Designing a minibinder against a Bacillota phosphoglucomutase

A surface that mixes oily, aromatic and charged groups poses a difficult chemical problem. A binder must cover the nonpolar patches while compensating any charges it takes out of water. The site studied here, on phosphoglucomutase (alpha-D-glucose-1,6-bisphosphate-dependent) from Bacillota, is such a surface, spanning a helical region, a set of strands and nearby loops.

Target sequence: MLIAEMAAWYRKQGLTLADALEQLYQRYGYFAENQISIVLKGQEGAARIGRIMDAFRAGKPQSFGRFCVAETIDYLHGYQDIPASNVLRFSMTDGSWFALRPSGTEPKIKFYYYAVNSDPAVSAKAVRDMIQAVTEMIDAVK

Starting sequence of the 81-residue minibinder: SKEEEKRTKKQYKALVKKFKKSLKKLKKLDDDGDELMAFEFKLFNIKNHKPMNAGDKLIMLMLADIELQATIAKFAKEKAQ

Structure prediction before any mutation:
Amino acid sequence: MLIAEMAAWYRKQGLTLADALEQLYQRYGYFAENQISIVLKGQEGAARIGRIMDAFRAGKPQSFGRFCVAETIDYLHGYQDIPASNVLRFSMTDGSWFALRPSGTEPKIKFYYYAVNSDPAVSAKAVRDMIQAVTEMIDAVK
Amino acid sequence: SKEEEKRTKKQYKALVKKFKKSLKKLKKLDDDGDELMAFEFKLFNIKNHKPMNAGDKLIMLMLADIELQATIAKFAKEKAQ
């Protein structure tokens, strides 16, 4: 296993894997990530998922609460290493982003959240604030 | 050194290949694709991190690989039950 070899290599340098990760965070910022599933019940759930995806894809919101959108990426025809899929990503001006993907097997939408900041508390709060703002928008889609 | 950099880049590329093979394995186990997509994003973000050199990318990918193998093992155990 390459991980055990890496841990041994860092121990020779006087470091642990935890130390190596902390050095990366200090160099590149502290990453905060979360995933949230929203389940939409019944036969109306699938239709509402469609309306939610339309609101995000066609509506092209330019902000989510305090977060300003810098770029919207639609993966429907693929994007770089990510194959074509029903995924929509909003990248914010502060470097944070979220993505949403409807399930093909259940009436749910999966959300992926990412933020980075030199202060880990700020990264964590950014993810929480983004989840709240996005959820408020979803609740408004009838 | 130049030799260490070359070895590190080779290790990184090999781990990317291993990670992609593991994603194919996860695809067969993850029925709704939620975890598969999470790891696809993780790989994409590591590969395309512009300031990060190959050595730093290797560390990040090794940590992601630990999570991926644990996830595969979890799904494989659930299917065996």

All structures and binding effects described here are computed rather than measured. In the starting model, the binder's second helix lies across the target's strands and its third helix meets the helical region. Mutations always refer to the binder. Each variant is built on and compared with the baseline, the best design up to that point.

In L15Y+D56E, the original L15 of the first helix rests against target L2, while D56 of the third packs against target L24 and Y28, hydrogen-bonds to Y28 and forms a salt bridge with R27. The model indicates essentially unaltered binding. Both replacements keep the same partners, suggesting that the longer acid can do the work of the shorter. The baseline stands.

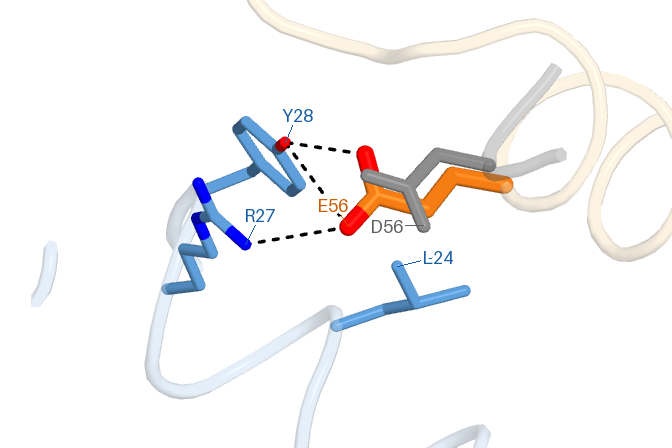
D56E beside target L24, R27 and Y28, with the old side chain gray, the new one orange and target residues blue. The close-ups each come from a single predicted structure, whose polar contacts are dashed; the text follows the consensus of the predictions, so the two can differ.

A38G removes a methyl group in the second helix that lies against target Y112. With this mutation, the complex is expected to be about as stable as before. Glycine only grazes target Q35 and Y112, so the methyl contact appears dispensable, but the mutation is not kept.

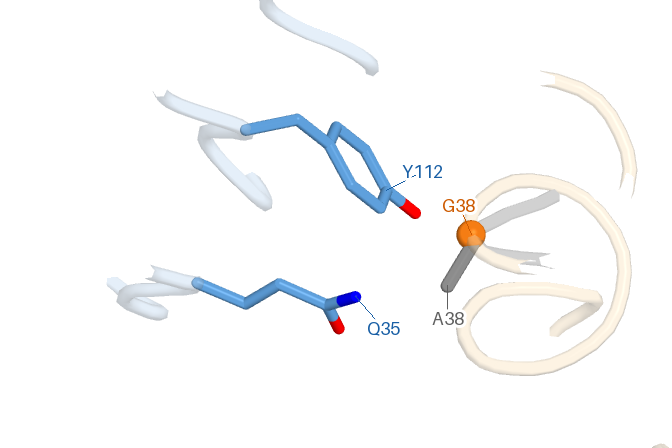
A38G with target Q35 and Y112.

D31L+M37L alters a loop aspartate that skims target T105 and a second-helix methionine that packs against target V87, R101 and Y112. The variant shows a predicted loss of affinity. L37 keeps those partners, L31 finds no lasting contact, and binder F44 loses target I82. The branched leucine may fit less well than methionine, or the loop may prefer a polar residue; the two effects cannot be separated.

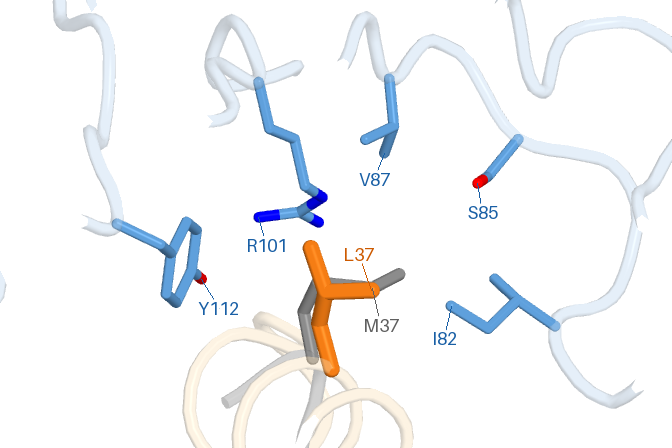
M37L among target I82, S85, V87, R101 and Y112.

L15I+D56E again changes the leucine on target L2 and the aspartate beside target L24, R27 and Y28. The mutations spare predicted affinity, and the baseline stays. E56 preserves the aspartate's interactions, whereas I15 has no persistent contact, which suggests that position 15 contributes little.

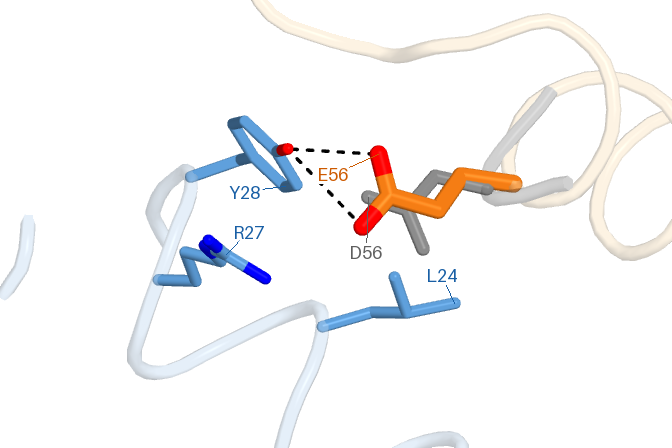
D56E with target L24, R27 and Y28.

E35Y+M52W replaces a second-helix glutamate that brushes target Q35 and a loop methionine that leans on target Y28. Computed affinity falls far below the baseline. The model cannot place the binder reliably, so there are no new contacts to interpret. Crowding by either large ring is possible but unproven.

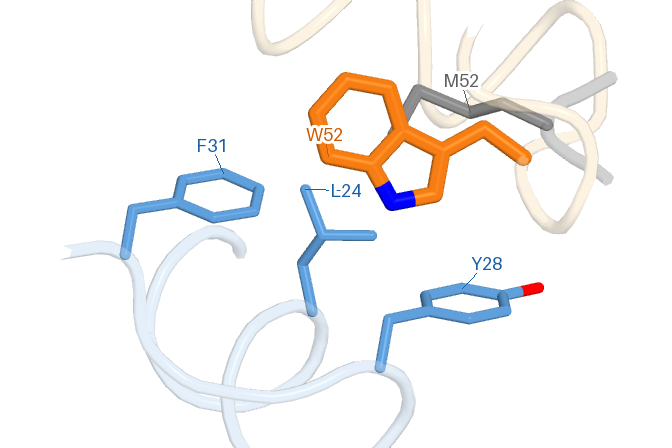
M52W near target L24, Y28 and F31.

Q11M+F44Y changes a first-helix glutamine with no regular partner and a second-helix phenylalanine that packs against target loop residues Y79 and I82. Modelled binding is about the same. M11 reaches target M6, and Y44 keeps the ring contacts while adding a hydrogen bond to target Q80. The gains perhaps only offset the cost of shedding water, and neither mutation is retained.

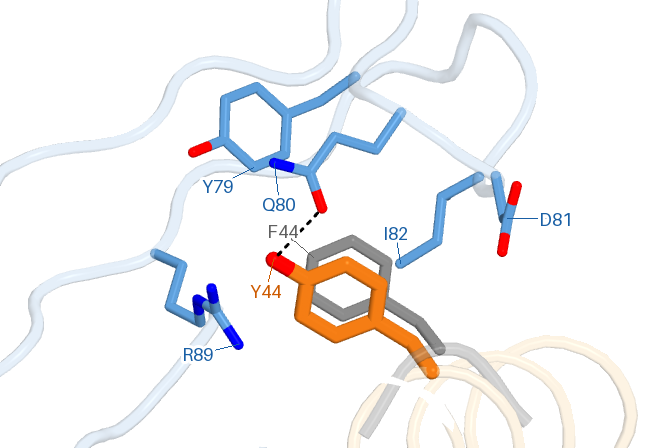
F44Y beside target Y79, Q80, D81, I82 and R89.

F41D puts an acid in the second helix where a ring sits among target Y75, V87, W97, A99 and Y112. The complex is predicted to be far less stable, and no dependable binding geometry emerges. The likely reason is that aspartate both vacates a largely hydrophobic pocket and brings into it a charge that favors water.

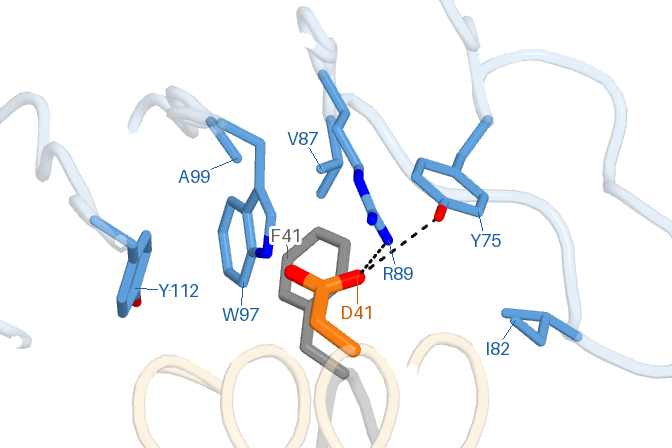
F41D among target Y75, I82, V87, R89, W97, A99 and Y112.

N45D puts an acid one helical turn further along, where asparagine packs against target W97. The result is a large predicted gain in affinity. D45 forms a salt bridge with target R89 and a hydrogen bond with W97, while binder F44 gains target I73 and binder N48 bonds to target Q80. Aspartate has nearly the shape of asparagine, so the benefit probably comes from placing a negative charge beside an arginine and an indole NH. This variant becomes the baseline.

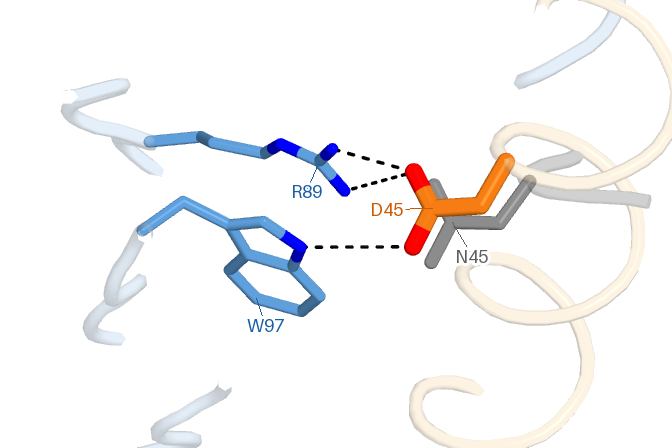
N45D with target R89 and W97.

F41L+F44A shrinks neighboring rings of the second helix. In the new baseline, F41 touches target Y75, I82, R89, W97, A99 and Y112, and F44 touches target I73, Y79, Q80, I82 and R89. The mutations compromise predicted affinity. L41 loses R89 and A99, and A44 retains only I82. Poorer filling of the surface is the probable cause, though the share due to each mutation is unknown.

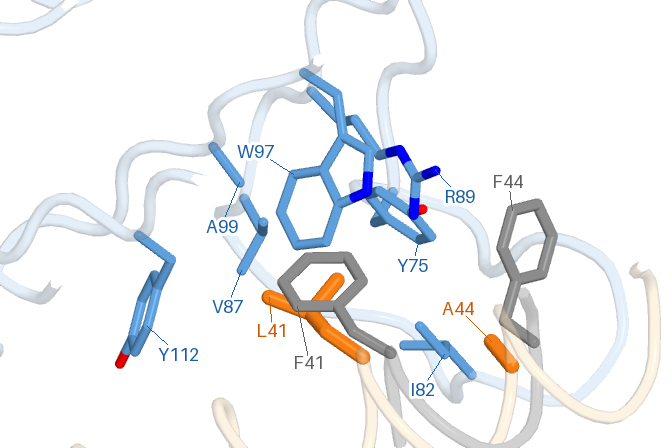
F41L and F44A with target Y75, I82, V87, R89, W97, A99 and Y112.

P51K+D56E replaces a loop proline that now scarcely reaches target Y28, along with the aspartate that engages target L24, R27 and Y28. Computed affinity improves over the baseline. K51 packs against Y28, E56 keeps the salt bridge and hydrogen bond, and binder I59 gains target L21. The earlier variants containing D56E were neutral, which hints at a role for lysine's long chain on the tyrosine ring, but P51K is not tested alone. Both mutations are carried forward.

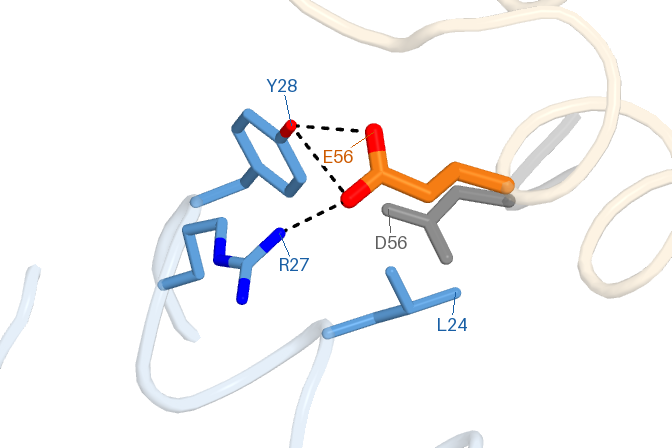
D56E next to target L24, R27 and Y28.

K20N+F41V changes a first-helix lysine, now paired with target D81, and the phenylalanine in the pocket around target W97. The model reports greatly impaired binding. The binder shifts, N20 has no lasting partner, V41 touches only W97, and binder D45 loses its hydrogen bond to that residue. Valine is plausibly too short for the pocket, although the lost lysine salt bridge may also matter.

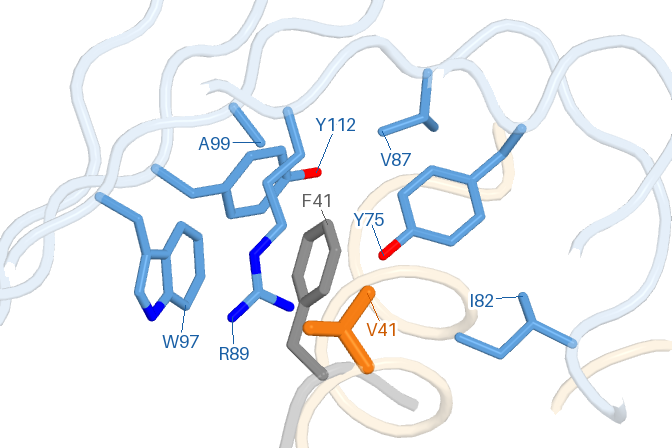
F41V among target Y75, I82, V87, R89, W97, A99 and Y112.

M62K replaces a third-helix methionine that has no consistent target contact in this baseline. The complex is expected to remain about as stable. K62 packs against target L17, presumably through its methylene groups, but this brings no evident benefit and the baseline is unchanged.

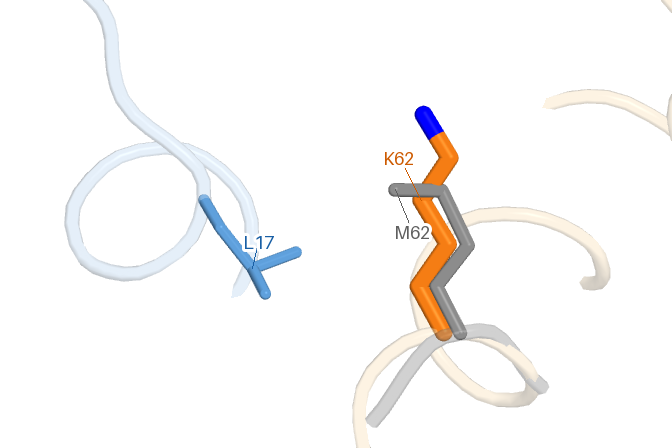
M62K beside target L17.

K74E reverses a charge further along the third helix, at a lysine that does not engage the target. Predicted affinity is on a par with the baseline. Glutamate likewise makes no steady contact, as expected of a position away from the interface, and it is not adopted.

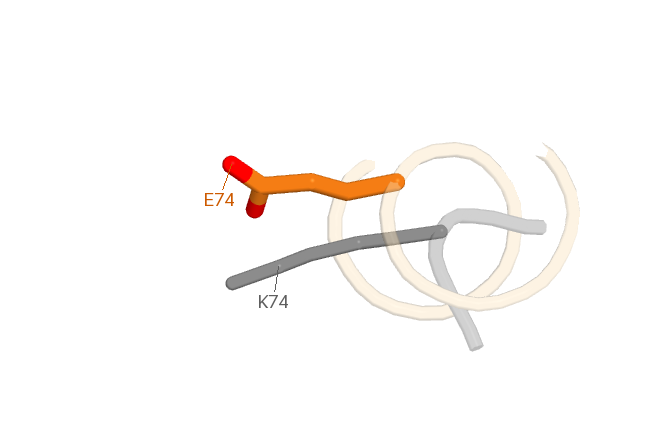
K74E, with no target residue close enough to be drawn.

D34Y+E35K acts near the start of the second helix. D34 forms salt bridges with target R101 and K108, packs against K110 and has a backbone hydrogen bond with Y112, while E35 only brushes target Q35. The mutations severely weaken predicted affinity. Y34 keeps only K110, K35 still skims Q35, and the binder shifts, bringing its D32 near the like-charged target E106. Removing acids beside a basic cluster is the likely cause, although neither mutation is isolated.

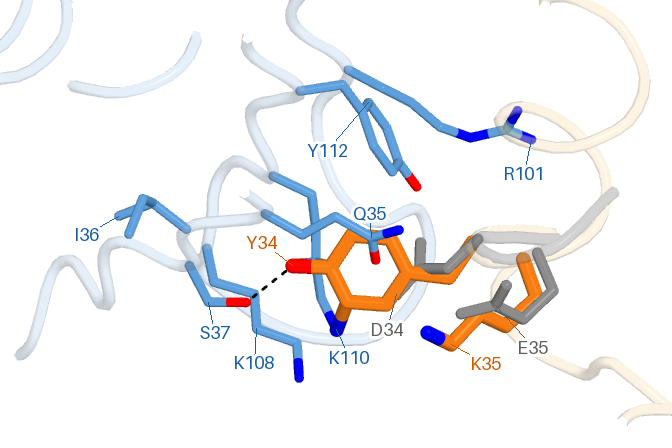
D34Y and E35K near target Q35, S37, R101, K108, K110 and Y112.

A38G+E56K removes the methyl on target Y112 and reverses the charge that pairs with target R27 and hydrogen-bonds to Y28. Computed affinity is greatly diminished relative to the baseline. G38 makes only glancing contact. K56 still packs against L24 and Y28, but loses both polar interactions and puts a positive charge near R27. Since A38G alone was neutral in the starting design, the charge reversal is the probable cause.

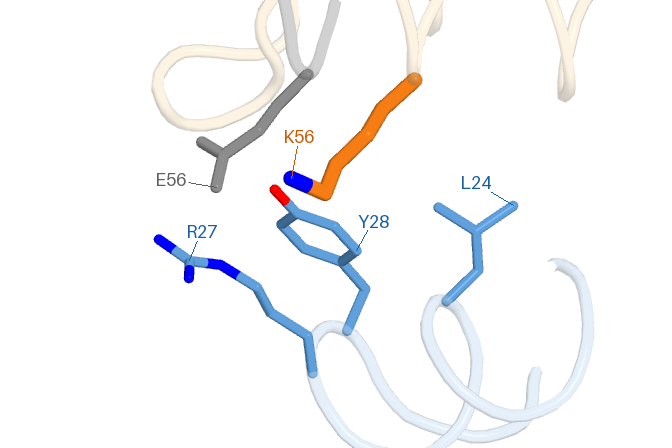
E56K with target L24, R27 and Y28.

M62K+L63G alters adjacent third-helix residues, the methionine without a steady partner and a leucine that packed against target L21 in the starting model. The model indicates improved binding. K62 rests on target L17, and G63 only grazes L17 and L21. Because M62K alone was neutral on the same baseline, the gain appears to depend on L63G, at least alongside lysine. The contacts do not explain it, though removing bulk might let the helix settle more comfortably. Both mutations join the baseline.

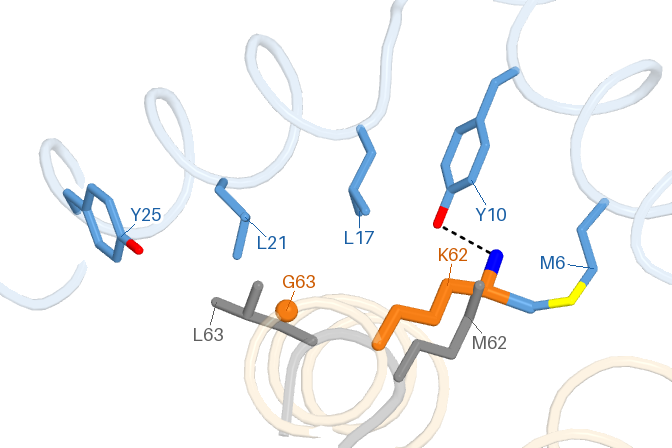
L63G and M62K near target M6, Y10, L17, L21 and Y25.

D32W+K62Y replaces a loop aspartate, which has a salt bridge to target K108 and a backbone hydrogen bond to R101, and the lysine on target L17. The complex is predicted to be less stable. W32 keeps the backbone bond and touches target T105 but forfeits the salt bridge, while Y62 contacts target I3 and L17. The added packing may not repay the lost charge pair, though tyrosine could also contribute to the decline.

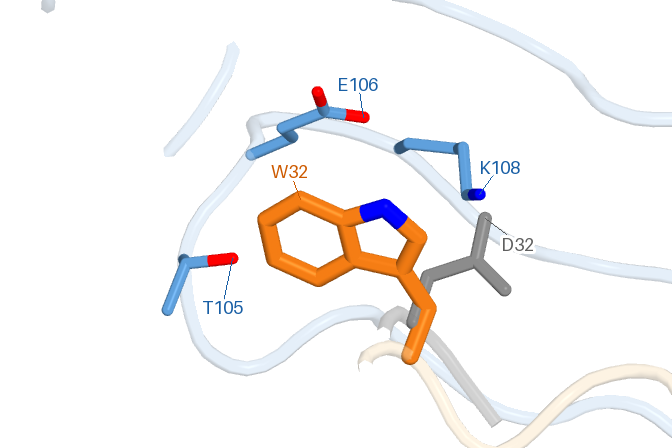
D32W beside target T105, E106 and K108.

R7Q+K62R changes a first-helix arginine with no regular target contact and, again, the lysine on target L17. Predicted affinity is roughly unchanged, so the baseline stays. Q7 remains unengaged and R62 rests on L17, suggesting that either long basic side chain is acceptable there.

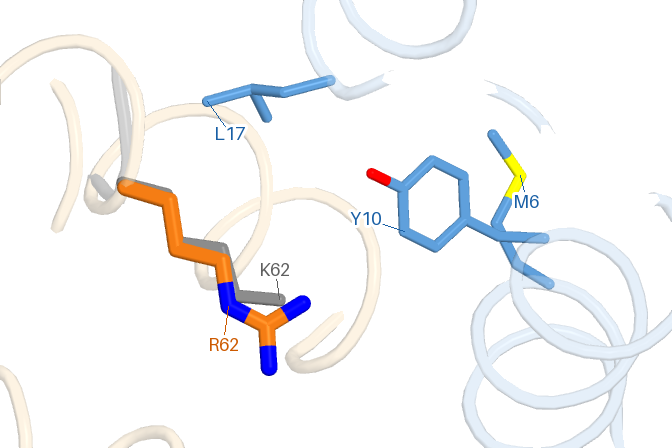
K62R near target M6, Y10 and L17.

The best design overall is therefore N45D+P51K+D56E+M62K+L63G. It has a confidently modelled interface and is predicted to bind far better than the starting design.

Final sequence: SKEEEKRTKKQYKALVKKFKKSLKKLKKLDDDGDELMAFEFKLFDIKNHKKMNAGEKLIMLKGADIELQATIAKFAKEKAQ

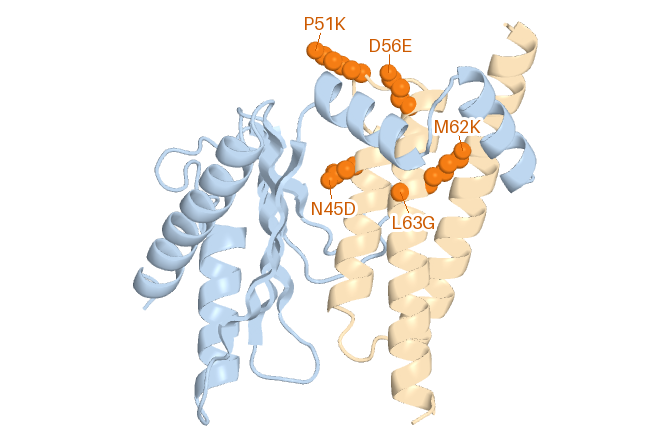
The whole final complex, with the target pale blue, the binder pale orange and side chains that differ from the start as orange spheres.

The predictions favor a binder with an aromatic core bordered by well-placed acids. Binder F41 fills the pocket formed by target Y75, W97, A99 and Y112, and every variant with a smaller residue there fares worse. Position 44 suits phenylalanine or tyrosine against the target loop from Y79 to I82, with binder M37 packing nearby. Aspartate at 45, facing target R89 and W97, gives the clearest single gain. The models also favor keeping binder D32 and D34 against the target's R101, K108 and K110 cluster, and an acid of either length at 56 against target R27 and Y28.

At the target's helical region, the preferred design lays K51 and M52 on target Y28 and I59 and M60 on target L24, and has glycine at 63 alongside lysine or arginine at 62. Binder positions 7, 15 and 74 appear permissive. The predictions argue against charge or lost volume at 41, a positive charge at 56 and, less conclusively, bulky rings in place of the acids at 32 and 34 or at 35 and 52 together. Additional contacts alone are no guarantee of a predicted gain, and charge is favored where the target offers it an opposite partner.